# Nanobody mutations against a Corynebacterium Imm51 family immunity protein

The starting design is a nanobody that sets all three binding loops (CDRs) against a helix, a strand and nearby loops of a Corynebacterium Imm51 family immunity protein.

Target: MATDTPELFRLMDREGVSNLFAATDTGAISEEVEEVVSKAGYEPHGYFIEGLASFLLASNGQAPEELSFDSEAGMFSVIGSKEVLGPLKQQLSELFANPSELKKIIDRAVAAGVELED

Starting design: QVQLVESGGGLVQTGGSLRLSCAASGRTSSIKYTGWFRQAPGKEREFVSSIFLILGETFYANSVKGRFTISRDNAKNTVYLQMNSLKAEDTAVYYCAATKNFITDVSDEEKYQYWGQGTQVTVSS

Predicted starting complex, target first:
């Protein structure tokens, strides 16, 4: 099954806040996910994941607290409370484990006019 | 790295209208909010309006509600501020500002990471 490859999305506590992040160049993203994302016209880089995460957070009806994004091509990164980031981690992990569901979310974000890539 | 460039400022009579544009370039997909602040001579910079780019929710300072409308054109990476019923007290340098973060107080200029150089709006009687 999974080798000793780390989880794609990891949540860590730092100085009283939580950091949700994912390194995108470690092989943790499956070829099937890469194909779904590529067919949609994107690359599964940190910026793409940030766009998707932002859409999910906004679609849940609120951004009641501040979130600091610090992503780059090789890494998705957001800092905030565990109350917000814990469920986000689970949601993103499930999407990246389920390429057909990921495709549906990408399609919804595009239909809503969300910019997932520059 | 995001760059913002304002345009559309100028001289207008009281009661007139102007539309400001804020064109963004660079990593534009990272921008969560784009807004407008203004600074009149001898005064502190103050919040005018902001828009949450993901869902399009808009925010306004009380002094401009009903007169100013903020909008966006995602295809052009541009945010607009339509200013109607202009008054002498609207005279200021208007700055476009943006942040890549989710924020709770959209009127707090310290929460905005990227700023344009400003465009002058002068309202004469």
């Amino acid at each position: 099954m999974a080798t000793d490859t780390p989880e794609l999305f990891r949540l860590m506590d730092r100085e009283g806040v939580s950091n949700l992040f994912a390194a995108t160049d470690t092989g943790a993203i499956s070829e099937e996910v890469e194909e779904v994302v590529s067919k949609a016209g994107y690359e599964p880089h940190g910026y793409f994941i940030e766009g998707l995460a932002s859409f999910l957070l906004a679609s849940n009806g609120q951004a009641p607290e501040e979130l600091s994004f610090d992503s780059e091509a090789g890494m998705f990164s957001v800092i905030g409370s565990k109350e917000v980031l814990g469920p986000l981690k689970q949601q993103l992990s499930e999407l990246f484990a389920n390429p057909s569901e990921l495709k549906k979310i990408i399609d919804r974000a595009v239909a809503a006019g969300v910019e997932l890539e520059d | 790295q995001v760059q913002l460039v304002e345009s559309g400022g100028g001289l207008v009579q009281t009661g007139g209208s102007l539309r400001l544009s804020c064109a963004a370039s660079g990593r534009t997909s990272s921008i969560k909010y784009t807004g407008w602040f203004r600074q009149a001579p001898g005064k502190e910079r103050e919040f005018v309006s902001s828009i949450f780019l993901i869902l399009g929710e808009t925010f306004y300072a009380n002094s401009v509600k009903g007169r100013f409308t903020i909008s966006r054109d995602n295809a052009k990476n541009t945010v607009y501020l339509q200013m109607n019923s202009l008054k002498a007290e609207d005279t200021a340098v208007y700055y476009c500002a943006a942040t890549k973060n989710f924020i709770t107080d959209v009127s707090d200029e310290e929460k905005y990471q990227y700023w344009g150089q400003g465009t002058q709006v002068t309202v004469s009687s």

CDR1 lies by the target's acidic tail, CDR2 against the helix carrying target S54, and CDR3 along the strand from target L67 to F69. Numbering is sequential along each chain, without an antibody scheme. All structures and binding outcomes here are computed predictions, not measurements. Each candidate is made from and compared with the reference, the best design so far.

## R to M at position 27, F to L at position 102

Q: What comes of an uncharged residue in CDR1 and a smaller hydrophobic one in CDR3?

A: The candidate ranks far lower, with no reliable placement. Binder R27 loses the charge that pairs with target D118, while position 102 gives up a ring lodged among target L57, A63, L67 and F69. Their effects cannot be separated here.

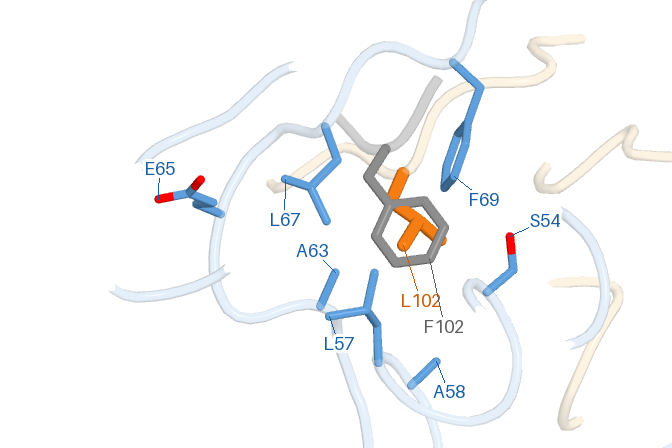
F to L at position 102 near target L57, L67 and F69, with the old side chain gray, the new orange and the target blue. Here and below, any dashes link polar atoms that lie close in one sampled model; the text counts only contacts that most of the models share.

## I to F at position 54, T to G at position 104

Q: How does a CDR2 ring fare alongside a CDR3 glycine?

A: Predicted binding is much worse, and the pose is uncertain. The ring may crowd target S54, F55 and A58, where the isoleucine rests. Glycine cannot supply threonine's hydrogen bond to target E66.

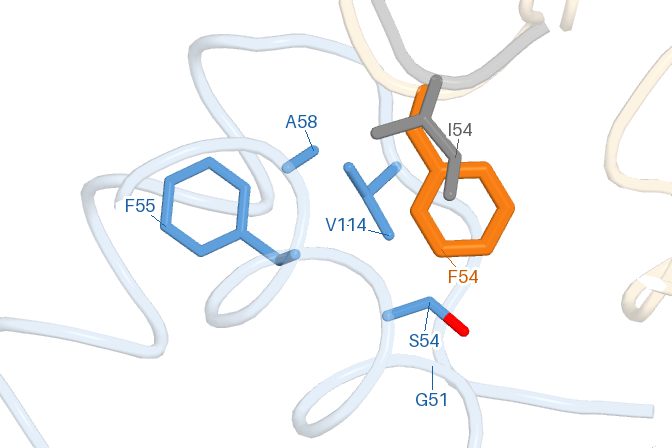
I to F at position 54 near target S54, F55 and A58.

## R to Q at position 27, S to Y at position 29, F to I at position 102

Q: What if CDR1 becomes less positive and more aromatic while CDR3 loses a ring?

A: It underperforms badly in silico. New contacts are unresolved, but losing the arginine's salt bridge and serine's hydrogen bond to target D118 plausibly loosens CDR1.

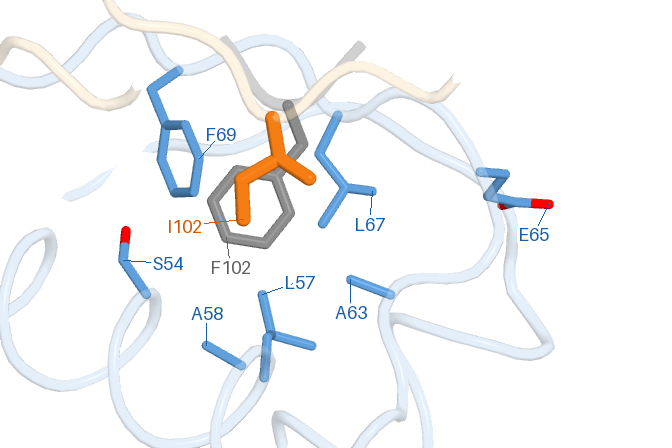
F to I at position 102 near target L57, L67 and F69.

## R to S at position 27, L to P at position 55, K to I at position 111

Q: How does this mutation in each CDR affect the design?

A: It ranks far lower, without a dependable pose. The charges that pair with target D118 and E66 disappear, and proline may distort CDR2 where leucine meets target A58.

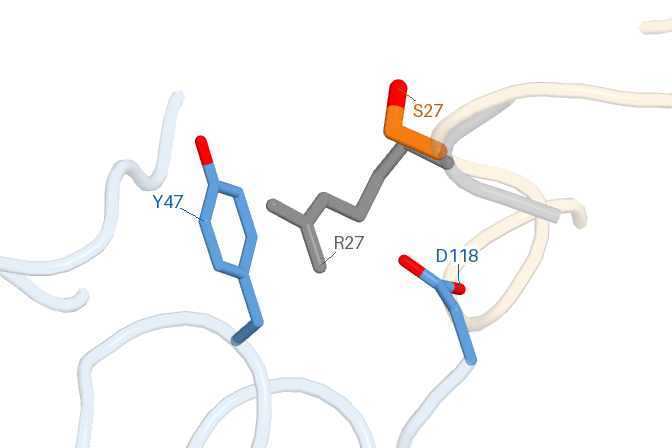
R to S at position 27, overlaid on the reference pose near target Y47 and D118.

## S to N at position 30, N to W at position 101

Q: What do larger side chains do here in CDR1 and CDR3?

A: They are expected to hurt greatly, leaving the placement unclear. Binder S30 only grazes the target, but binder N101 hydrogen-bonds to the backbone of target F69. Tryptophan may be too bulky for that strand.

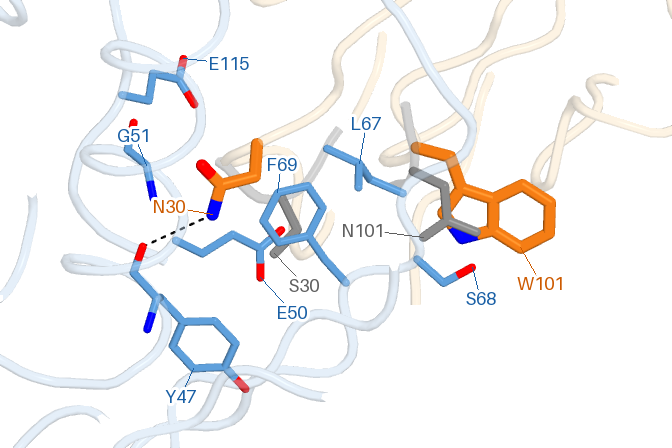
N to W at position 101 and S to N at position 30 near target E50, S68 and F69.

## T to M at position 28, S to P at position 30, L to F at position 55

Q: What if CDR1 loses hydroxyl groups and CDR2 gains a ring?

A: The ranking falls steeply, and no trustworthy pose emerges. Methionine cannot replace threonine's hydrogen bond to target E115, proline may bend CDR1, and phenylalanine adds bulk beside target A58.

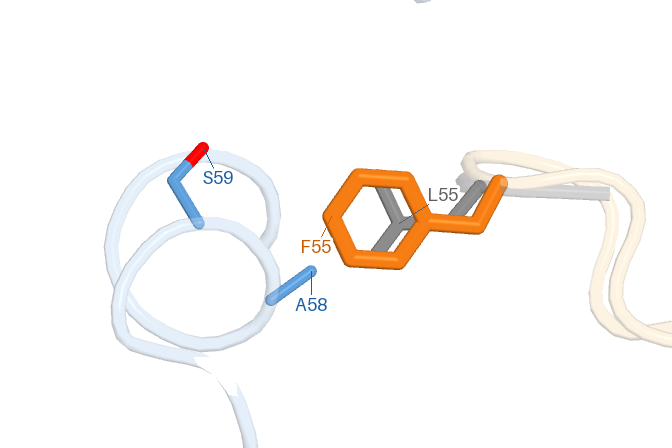
L to F at position 55, overlaid on the reference pose near target A58 and S59.

## I to V at position 54, F to Y at position 102

Q: How do a shorter CDR2 side chain and an added CDR3 hydroxyl fare?

A: This candidate is predicted to bind much worse. Its contacts are uncertain, but valine may reach the target helix less well, and tyrosine may bury a polar group near target L57 and L67.

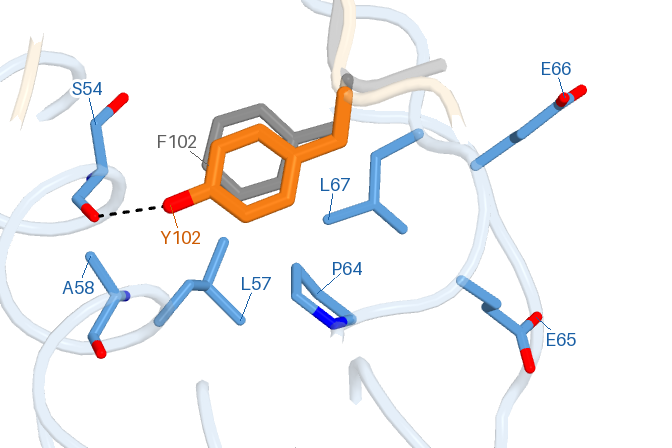
F to Y at position 102 near target L57, P64 and L67.

## K to V at position 32, F to L at position 52, K to V at position 100

Q: What does an aliphatic replacement in each CDR do?

A: Together they underperform severely in silico, with no settled pose. Binder K32 and K100 form salt bridges with target E50 and D70, which valines cannot. Leucine may also cover target A58 less fully.

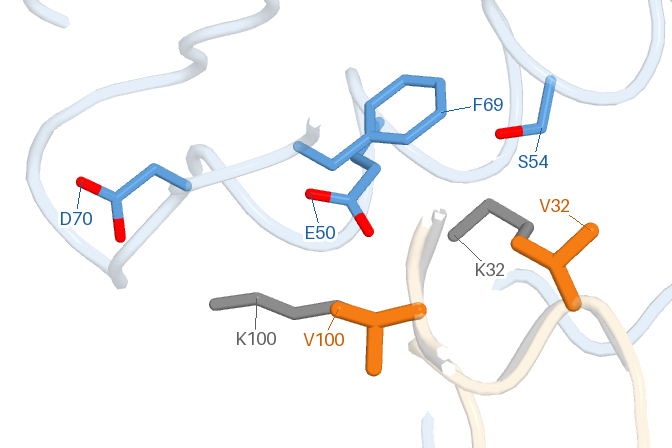
K to V at positions 32 and 100, overlaid on the reference pose near target E50 and D70.

## S to T at position 29, I to V at position 54

Q: What if CDR1 gains a methyl group and CDR2 loses one?

A: The design ranks far lower and cannot be placed reliably. Threonine might disturb serine's bonds to target D118, and valine offers the helix less surface, but these contacts hardly explain so large a drop.

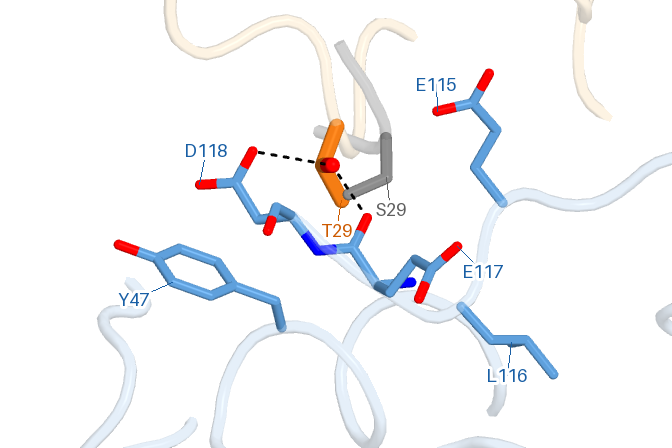
S to T at position 29 near target E115, E117 and D118.

## R to T at position 27, S to L at position 29

Q: How does a less polar CDR1 fare?

A: Much worse binding is predicted, with the pose in doubt. Both original side chains bond to target D118, and leucine probably suits this acidic tail poorly.

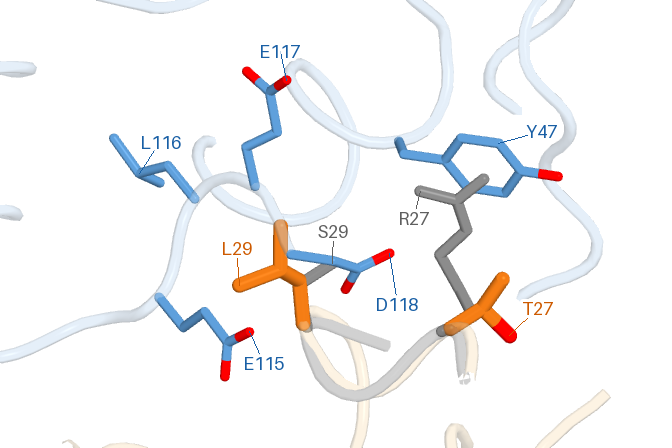
S to L at position 29 and R to T at position 27, overlaid on the reference pose near target Y47 and D118.

## F to L at position 102, I to L at position 103, T to N at position 104

Q: What comes of changing three consecutive CDR3 residues?

A: The candidate ranks higher and becomes the reference. Binder L102 keeps the ring's neighbours and its backbone bond to target L67. Position 103, previously just brushing target E66, gains a backbone bond to target A63. Position 104 trades its bond to target E66 for a backbone bond to target Q62.

Elsewhere, binder Y33 and F52 gain contact with target G61, while packing against target A58, E115 and D118 is reduced. This suggests the nanobody settles differently, though no single mutation can take the credit.

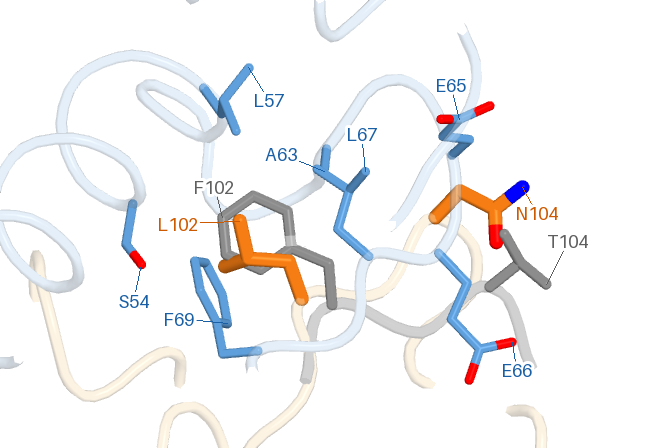
F to L at position 102 and T to N at position 104 near target A63, E65 and L67.

## R to K at position 27, L to Y at position 55

Q: What if CDR1 keeps its charge while CDR2 gains a tyrosine?

A: The pair is expected to hurt substantially, and the pose is unresolved. Binder R27 now only skims target Y47, whereas binder L55 nestles among target F55, S59 and V114, where tyrosine may not fit.

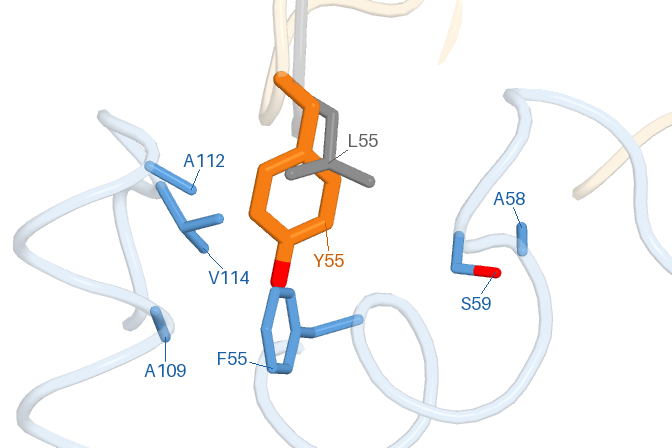
L to Y at position 55, overlaid on the reference pose near target F55, S59 and V114.

## F to Y at position 52, E to R at position 57

Q: How does CDR2 respond to a hydroxyl and a charge reversal?

A: The candidate falls far below the reference, lacking a dependable placement. Both original residues lie against target G61, in a loop that may not accommodate larger groups.

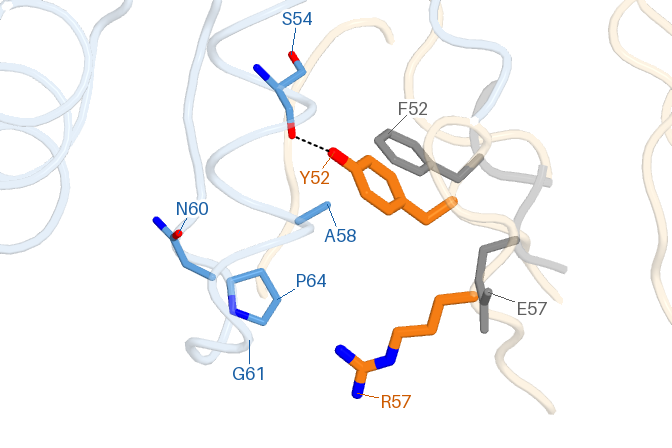
F to Y at position 52 and E to R at position 57 near target A58, N60 and G61.

## F to L at position 52, N to T at position 104, V to T at position 106

Q: What if CDR2 loses a ring and CDR3 gains two threonines?

A: It underperforms heavily in silico, with uncertain contacts. Leucine may cover target A58 and G61 less well, and the threonines may unsettle CDR3 beside target Q62.

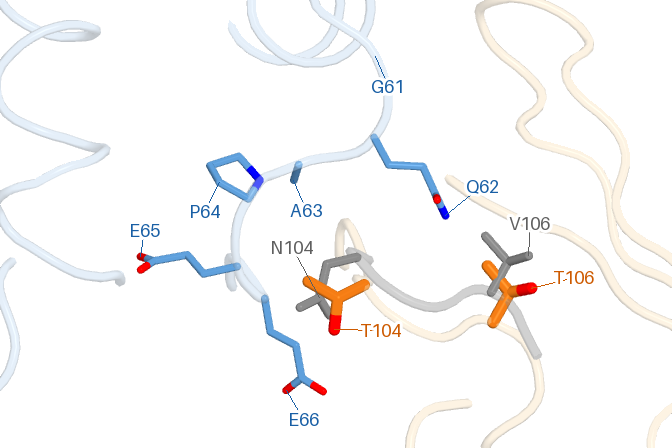
N to T at position 104 and V to T at position 106 near target Q62 and E65.

## I to L at position 54, E to T at position 57

Q: What do a shifted branch and a removed charge do in CDR2?

A: They are expected to help, and both enter the reference. Isoleucine rests on target V114, while leucine also reaches target S54 and F55. Binder T57 keeps contact with target G61 but not N60. The backbone bond to target Q62 passes from binder N104 to V106, and binder N74 loses a bond to target E115. Fuller packing and less repulsion from an acidic target could both contribute.

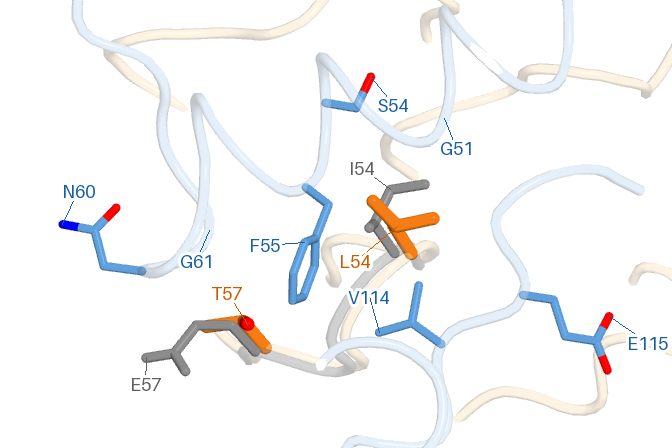
I to L at position 54 and E to T at position 57 near target F55, G61 and V114.

## K to E at position 32, F to H at position 52

Q: How does a CDR1 charge reversal fare with a polar CDR2 ring?

A: It is predicted to bind far worse, with no clear pose. Glutamate probably repels target E50, the lysine's partner, and histidine offers target A58 and G61 less hydrophobic surface.

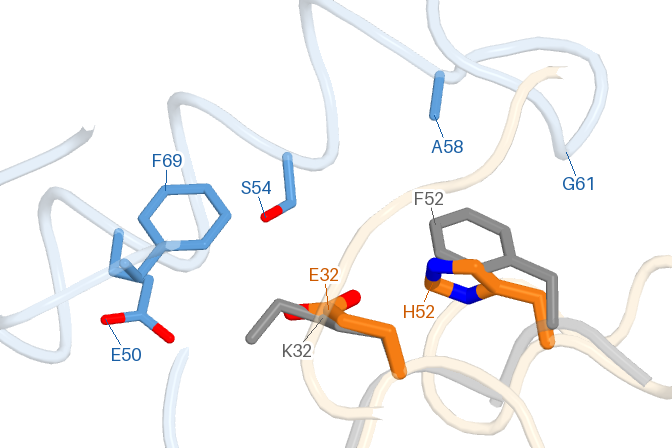
K to E at position 32 and F to H at position 52, overlaid on the reference pose near target E50 and A58.

## The resulting design and what the predictions favor

The best design ranks far above the start and has a confidently predicted interface. It carries I to L at position 54, E to T at position 57, F to L at position 102, I to L at position 103 and T to N at position 104.

Final design: QVQLVESGGGLVQTGGSLRLSCAASGRTSSIKYTGWFRQAPGKEREFVSSIFLLLGTTFYANSVKGRFTISRDNAKNTVYLQMNSLKAEDTAVYYCAATKNLLNDVSDEEKYQYWGQGTQVTVSS

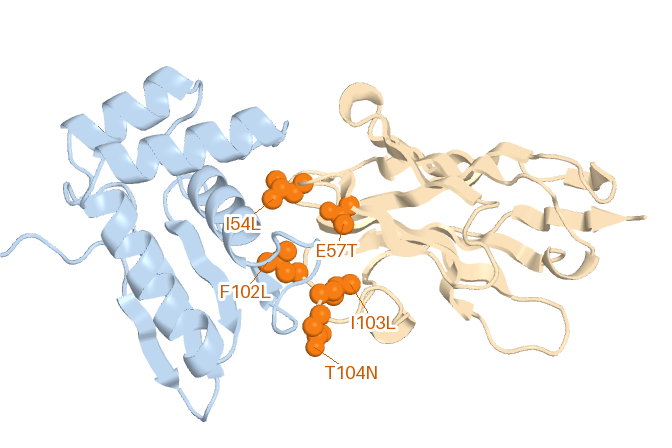
The final complex, with the target pale blue, the binder pale orange and mutated side chains as orange spheres.

The predictions favor leucines at binder positions 54 and 55 against target F55 and V114, with F52 and a small, neutral T57 beside target G61. In CDR3 they favor L102, L103 and N104 together, filling the space between helix and strand and bonding to the target's backbone. Binder K32 and K111 supply positive partners for target E50 and E66, while the small, polar binder S30 bonds to target E50 and D118.

They disfavor combinations that remove those charges, strip CDR1 of polar contacts, replace binder F52, or put aromatic rings at binder positions 54, 55 or 101. Because every candidate changes several residues, each single-position preference remains an inference.